# Designing a minibinder against a Solirubrobacterales dehydrogenase

The target is a dehydrogenase from Solirubrobacterales bacterium.

Target sequence: MAGAKGEASVWELDRAQRAIARRSAEARATIPDLDLTVEVDMEACLALPDELPCASTALLVRASALALRQLPRANGAYREGRLELYSRVNVGVVLASVETYAIPTVFDADGKSLWELGGEISQLAARAREGELSPPELAGATFTVSNLGPWGIGSSTPLVLAPQAAALSAGAIREIPVIRDGAIVPGHAMTLKLVCDHRILYGAHAAMFLARIKALMERGATPPQPPQPRQGAPASEMP

Starting binder: MLSEEEKEKRAKRGVERLEKIAKRLGGKVTLTPLPDGKGSENDIVISIDEEATEEEWEDIAEAFRDFNQN

Folding the sequences together gives this model.
């Protein structure tokens, strides 16, 4: 039992930990990565009310969900020569701490307000710390978001988890010098890193998708862009 | 914000458009319902041949943009 590394203890992974281990190994073995990075102006995010729980993560989830609806190729997965697209936009949120690693799903995230998302994320985080997340809450994500900013991380590379086409990681909001109207002034920025399954999302697709997330985050709490002009829903169906 | 009833109507129109595209494209595009316990019967998975052209892809994307709009 004692060797050059010293005495070993054997620790069994629980079901959720084993699922994460399996998904991570499969992702690294099978998914060819395309990796893109942008800087996001976070002044609008910092202007959000202090009462909004998990504001930066909620904004990230909302921006991602709206972008997924607008650019459906990113809301899918590769499978055996075919691309699957999912009609629901379900965002997995990585909740990682010293004691806890879980990726609960925010279902239908594109239909939720920033306040609903903040509250839901806050509740999921609390329940994850208490071991109260159920298996249905840990399945069904079509996209995954992590925010390591509260840990002070500048950027990180997420893994794309099958069956998904992409994953997004956010770093810390940092005060940096920026140019405004020709002058150097302090600003606030966040690095986003998008990793894509290159079998689905090519350079232009990935760039358009990440640029849309950036634009939505920079708007903060403003309403999402209006629907595209091909909108055909008649108003007379309202109850 | 759309009512649940209006969201379902938009989803139904989206599925109908996607079904027409799938019929036109034969085996390149197929639709299946999302399995088990999920929300609307109009929630679907679309399988698309990786050889689909950018034009064929854009037709599908347009239908998806109207699907369950915010």

Every structure and binding outcome here comes from computational prediction, not measurement.

## The binder's second strand and first helix

Q: Would you expect V45L with I48V to loosen the binder's hold?

A: No, the predicted hold is about the same. L45 lies against target E84 and Y86, as valine does. In the following loop, V48 keeps its backbone pairing with target L83 but loses contact with L85. The starting design remains the incumbent, the best so far.

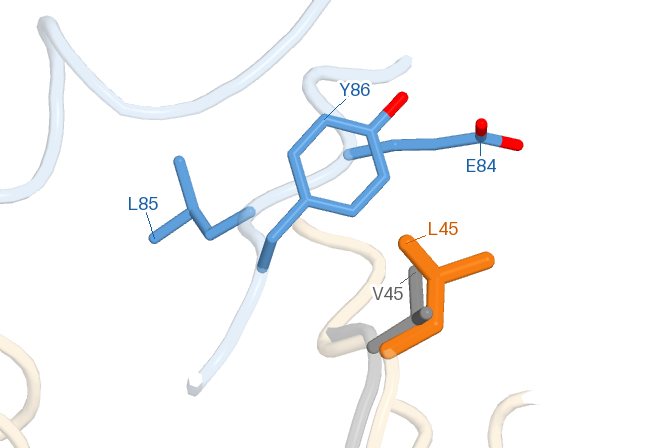
V45L beside target E84, L85 and Y86, with the old side chain gray, the new orange and target residues blue. In every panel, a dashed line is a polar contact in that particular model; the text goes by what most predictions agree on, which may be fewer bonds.

Q: Should I expect I46H to leave binding intact, or alter it?

A: Alter it, for the worse, in the prediction. I46 pairs its backbone with target L85, whereas the histidine variant cannot be placed reliably. A polar ring may suit this hydrophobic neighbor poorly. The incumbent stays.

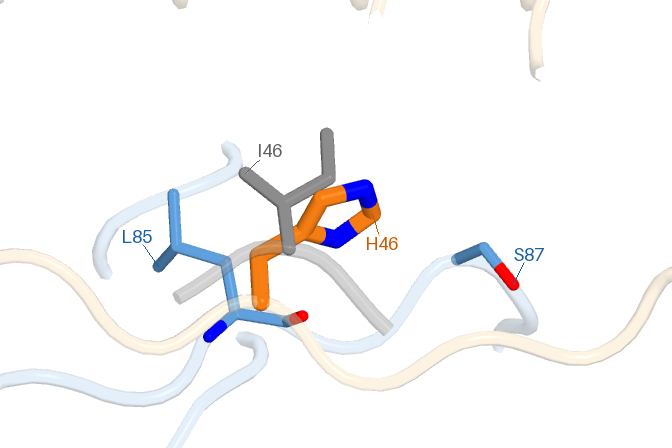
I46H with target L85 and S87.

Q: Does E6I enhance binding?

A: No, predicted binding is essentially unaltered. E6, in the first helix, has no consistent target contact, and the variant's placement is too uncertain to interpret. The change is dropped.

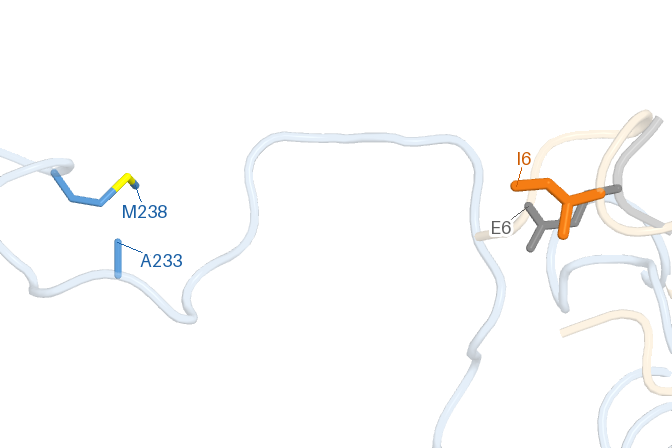
E6I with target A233 and M238.

Q: What's the likely effect of D43T?

A: A large predicted gain. On the strand, D43 touches target R88, while T43 reaches Y86 as well. The binder shifts, bringing its I46 against target L85 and its I48 against L83, and giving up backbone hydrogen bonds to R82. Threonine's preference for strands, and a methyl group suited to an aromatic neighbor, may explain the gain. This becomes the incumbent.

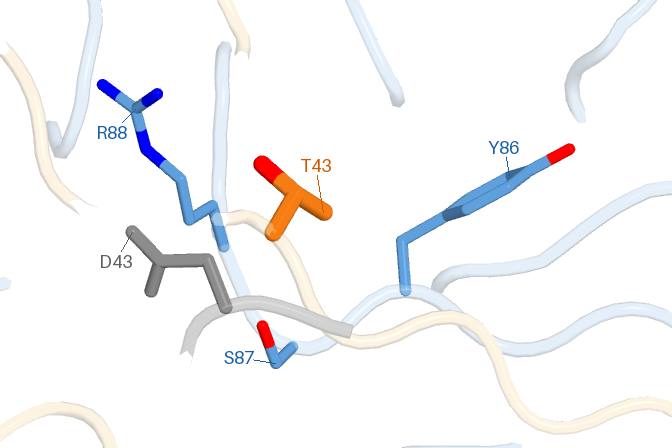
D43T with target Y86, S87 and R88.

Q: Is this binder improved by N42A?

A: It appears so in the model. N42 only grazes target R88, whereas A42 pairs its backbone with target S87. The strand slides by two residues: binder I44 now pairs with target L85 instead of S87, and binder E41 forms a salt bridge with R88. A small side chain probably makes this alignment easier. N42A is kept.

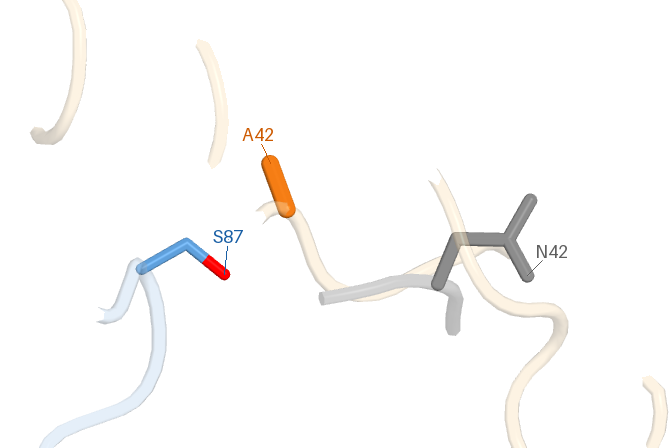
N42A near target S87, with the old binder overlaid on the new pose.

Q: Is I44L tolerated without loss of affinity?

A: Yes, and predicted affinity even improves. Both side chains rest on target L85, with the same backbone pairing, while binder N68 gains contact with target S87. Leucine's shape may fit better, though the contacts do little to explain why. This round supplies a new incumbent.

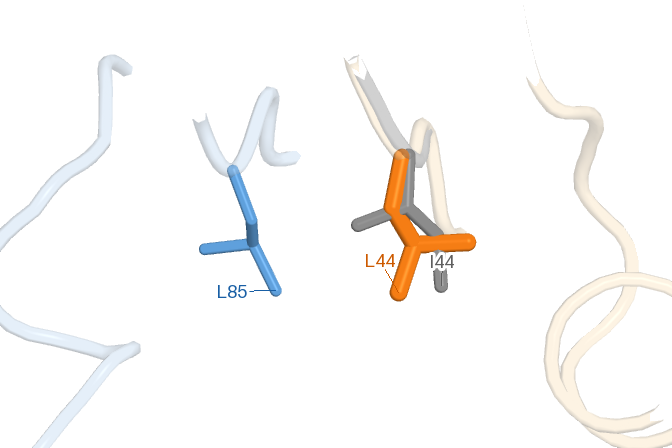
I44L against target L85.

## The loop and the hydrophobic contacts

Q: Would you expect L34W with W57Y to loosen the hold?

A: Yes, the modelled hold loosens greatly. In the binder's loop, W34 leaves target R88 for Y86 and G140. In the second helix, Y57 hydrogen-bonds to target R73 and still touches L85, but loses tryptophan's contact with P72. The binder moves, and its A42 no longer pairs with target S87. Either change could be responsible, and neither is kept.

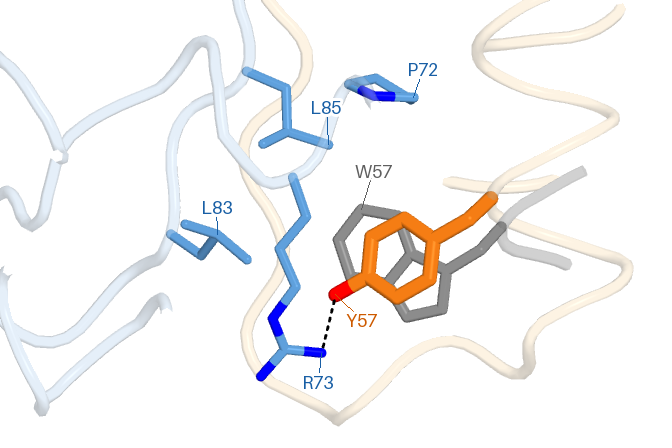
W57Y among target P72, R73, L83 and L85.

Q: Should I expect I46L to leave binding intact?

A: Yes, the prediction leaves it about intact. Since the strand slid, position 46 pairs with target L83. Leucine preserves that pairing but loses isoleucine's side-chain contact with L83, at no evident cost. The incumbent stands.

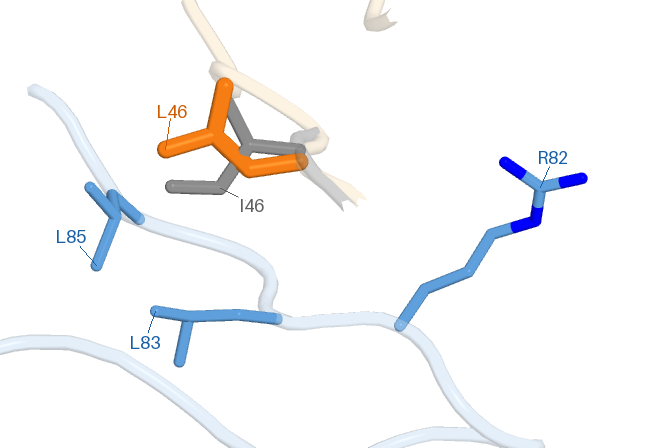
I46L with target R82, L83 and L85.

Q: Does L34V enhance binding?

A: No, it sharply reduces predicted binding. L34 rests against target R88, which the shorter valine hardly reaches. The strand slips back, with binder L44 replacing A42 as the partner of target S87. This suggests that the loop's contact with R88 helps maintain the strand alignment. L34 stays.

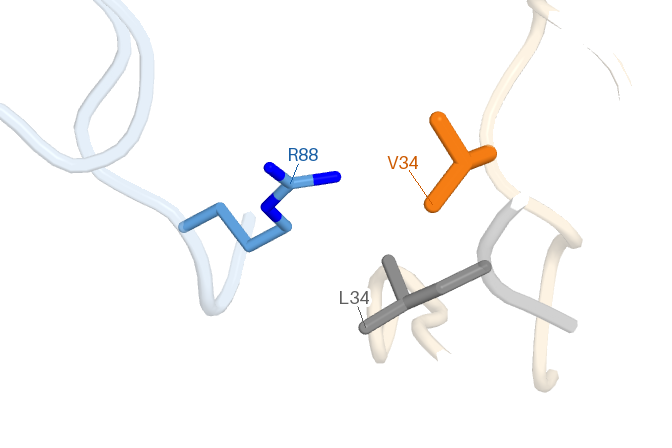
L34V near target R88, with the old binder overlaid on the new pose.

## The strand and the second helix

Q: What's the likely effect of I46F with F64Q?

A: Likely a gain in binding, by the prediction. F46 keeps the backbone pairing and spans both target L83 and L85, where isoleucine touches only L83. In the helix, Q64 gives up phenylalanine's packing against target P72, L85 and Y86, stays against S87, and hydrogen-bonds to the Y86 backbone. Binder P35 gains target P136 and A139, while binder E41 loses its salt bridge to R88. The changes may be complementary, with one ring taking over L85 from the other, but neither can be credited alone. Both enter the incumbent.

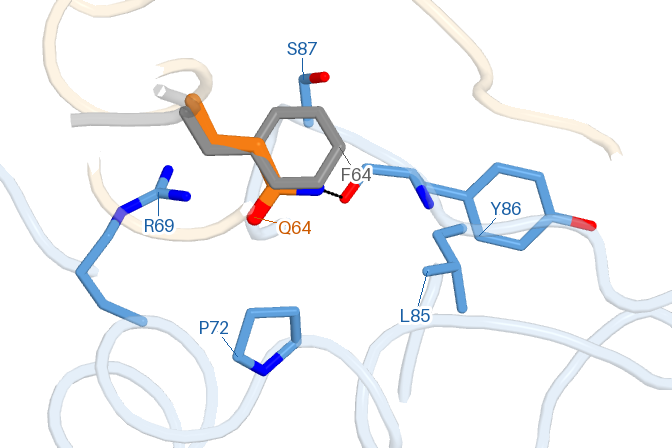
F64Q among target R69, P72, L85, Y86 and S87.

Q: Is this binder improved by F46W with F67E?

A: It appears not; predicted binding worsens greatly. W46 keeps phenylalanine's contacts with target L83 and L85. In the helix, E67 trades packing against target S87 and R88 for a hydrogen bond to S87. Losing that aromatic surface is a plausible cause, but tryptophan's bulk could also matter. Both are discarded.

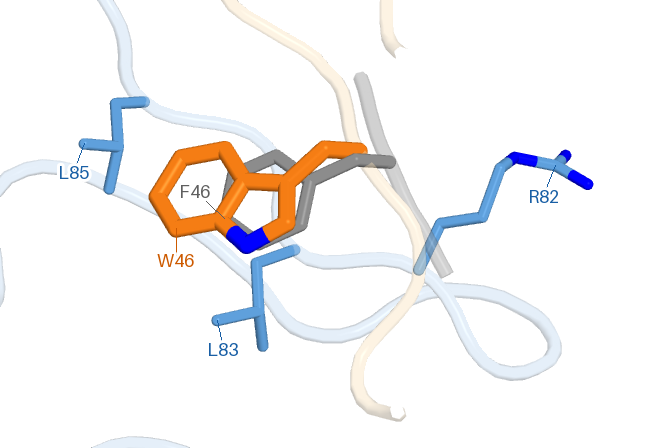
F46W with target R82, L83 and L85.

Q: Is F46M tolerated without loss of affinity?

A: No, predicted affinity falls. Methionine keeps the backbone pairing with target L83 but loses side-chain contact with both L83 and L85, and binder V45 loses target E84. In this incumbent, a flexible chain seems to cover the leucines less well than a ring. F46 stays.

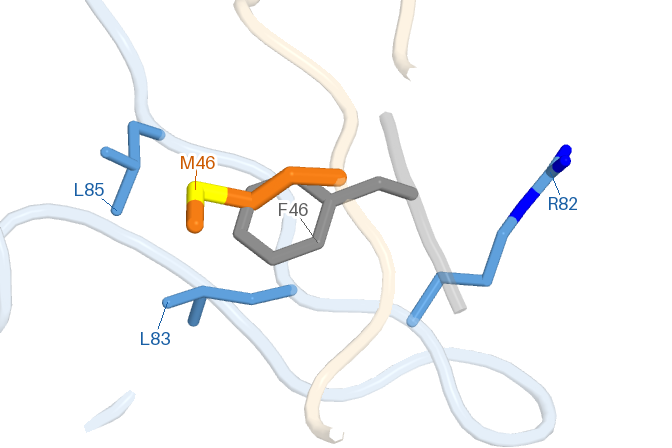
F46M with target R82, L83 and L85.

Q: Would you expect F46Y to loosen the hold?

A: No, the computed hold is about unchanged. Tyrosine makes the same contacts with target L83 and L85, suggesting that the ring does the work and the hydroxyl adds little. The incumbent keeps phenylalanine.

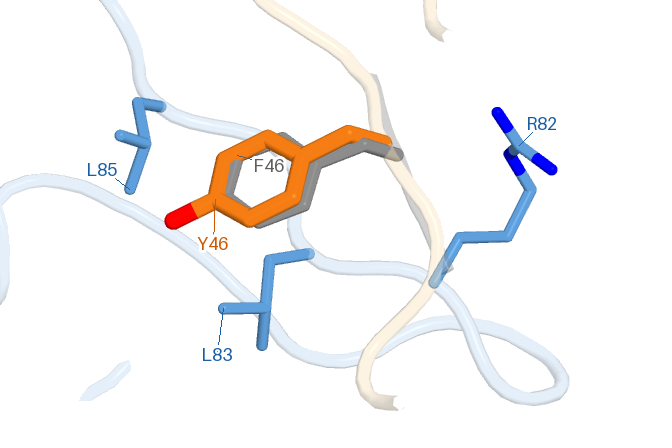
F46Y with target R82, L83 and L85.

Q: Should I expect Q64E to leave binding intact, or alter it?

A: Alter it, much for the worse, in the model. E64 gains a salt bridge with target R69 and contact with P72, but loses the hydrogen bond to the Y86 backbone. Glutamate cannot donate a hydrogen bond as glutamine does, and its charge may be costly to bury where the neutral phenylalanine and glutamine both fit. Q64 stays.

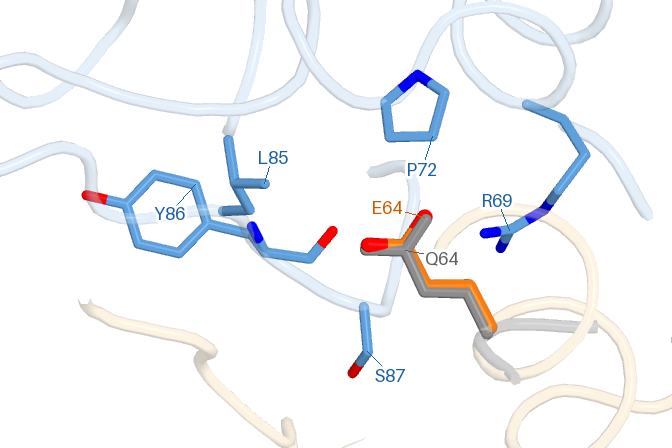
Q64E among target R69, P72, L85, Y86 and S87.

## The loop and the C-terminus

Q: Does L34N enhance binding?

A: No, predicted binding is about the same. Asparagine still lies against target R88 and adds a hydrogen bond to it. Binder D36 gains a salt bridge with R88 but sits near the like-charged target D108. Given the tryptophan and valine variants, reaching R88 seems to matter more here than hydrophobicity. The incumbent stands.

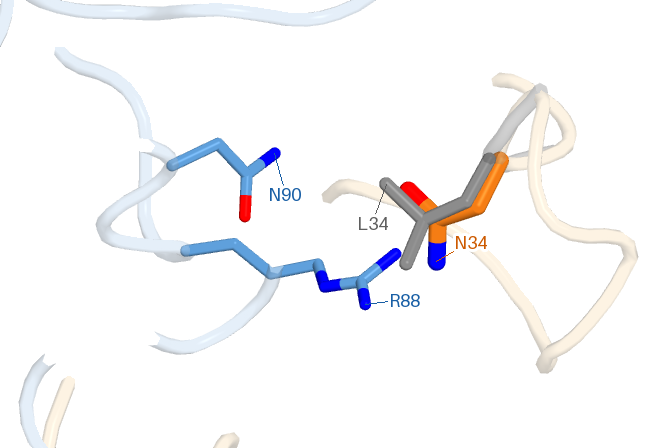
L34N with target R88 and N90.

Q: What's the likely effect of N70K?

A: Likely no real difference in predicted binding. The terminal N70 hydrogen-bonds to target D110, while lysine loses that bond and only brushes D108. Neither contact appears decisive, and N70 stays.

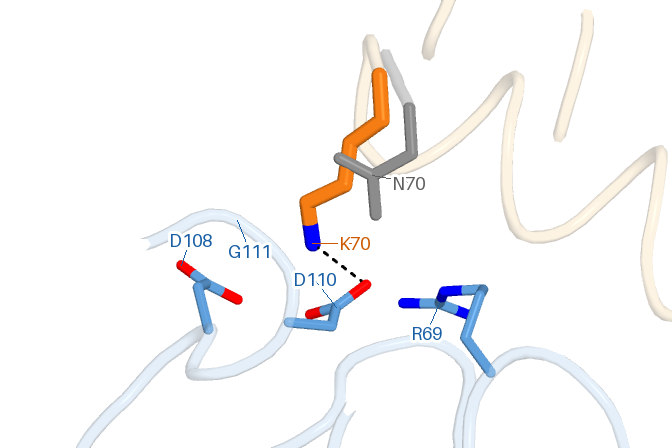
N70K near target R69, D108 and D110, with the old binder overlaid on the new pose.

## What this target wants

The best design carries N42A, D43T, I44L, I46F and F64Q. It is predicted to bind far better than the starting design, with a confidently modelled interface.

Best design: MLSEEEKEKRAKRGVERLEKIAKRLGGKVTLTPLPDGKGSEATLVFSIDEEATEEEWEDIAEAQRDFNQN

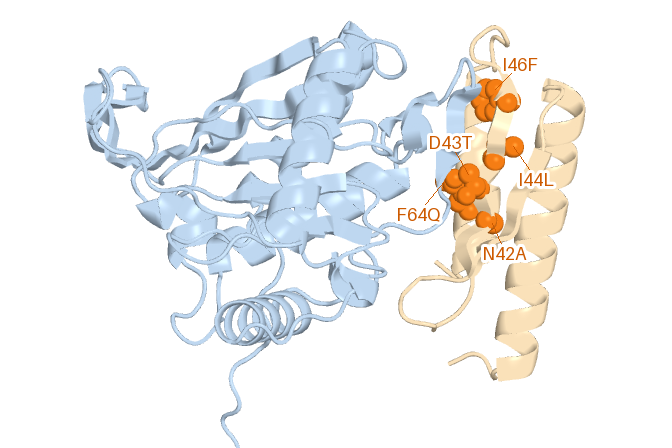
The final complex, with the target pale blue, the binder pale orange and side chains that differ from the start as orange spheres.

The predictions favor a strand that pairs binder positions 42, 44 and 46 with target S87, L85 and L83. They prefer small alanine at 42, threonine at 43 against target Y86, leucine at 44, and phenylalanine or tyrosine at 46 to cover the target's two leucines.

In the binder's helix, the favored design pairs that ring with neutral Q64, which hydrogen-bonds to the target backbone. It retains W57 against target P72, R73 and L85, and F67 against S87 and R88, though neither is tested alone. Binder position 34 appears to need a side chain that reaches target R88, such as leucine or asparagine.

The predictions disfavor valine at 34, histidine or methionine at 46, glutamate at 64, and the combinations L34W with W57Y and F46W with F67E. An added salt bridge does not guarantee better predicted binding, and preserving the strand alignment and backbone hydrogen bonds appears to matter more.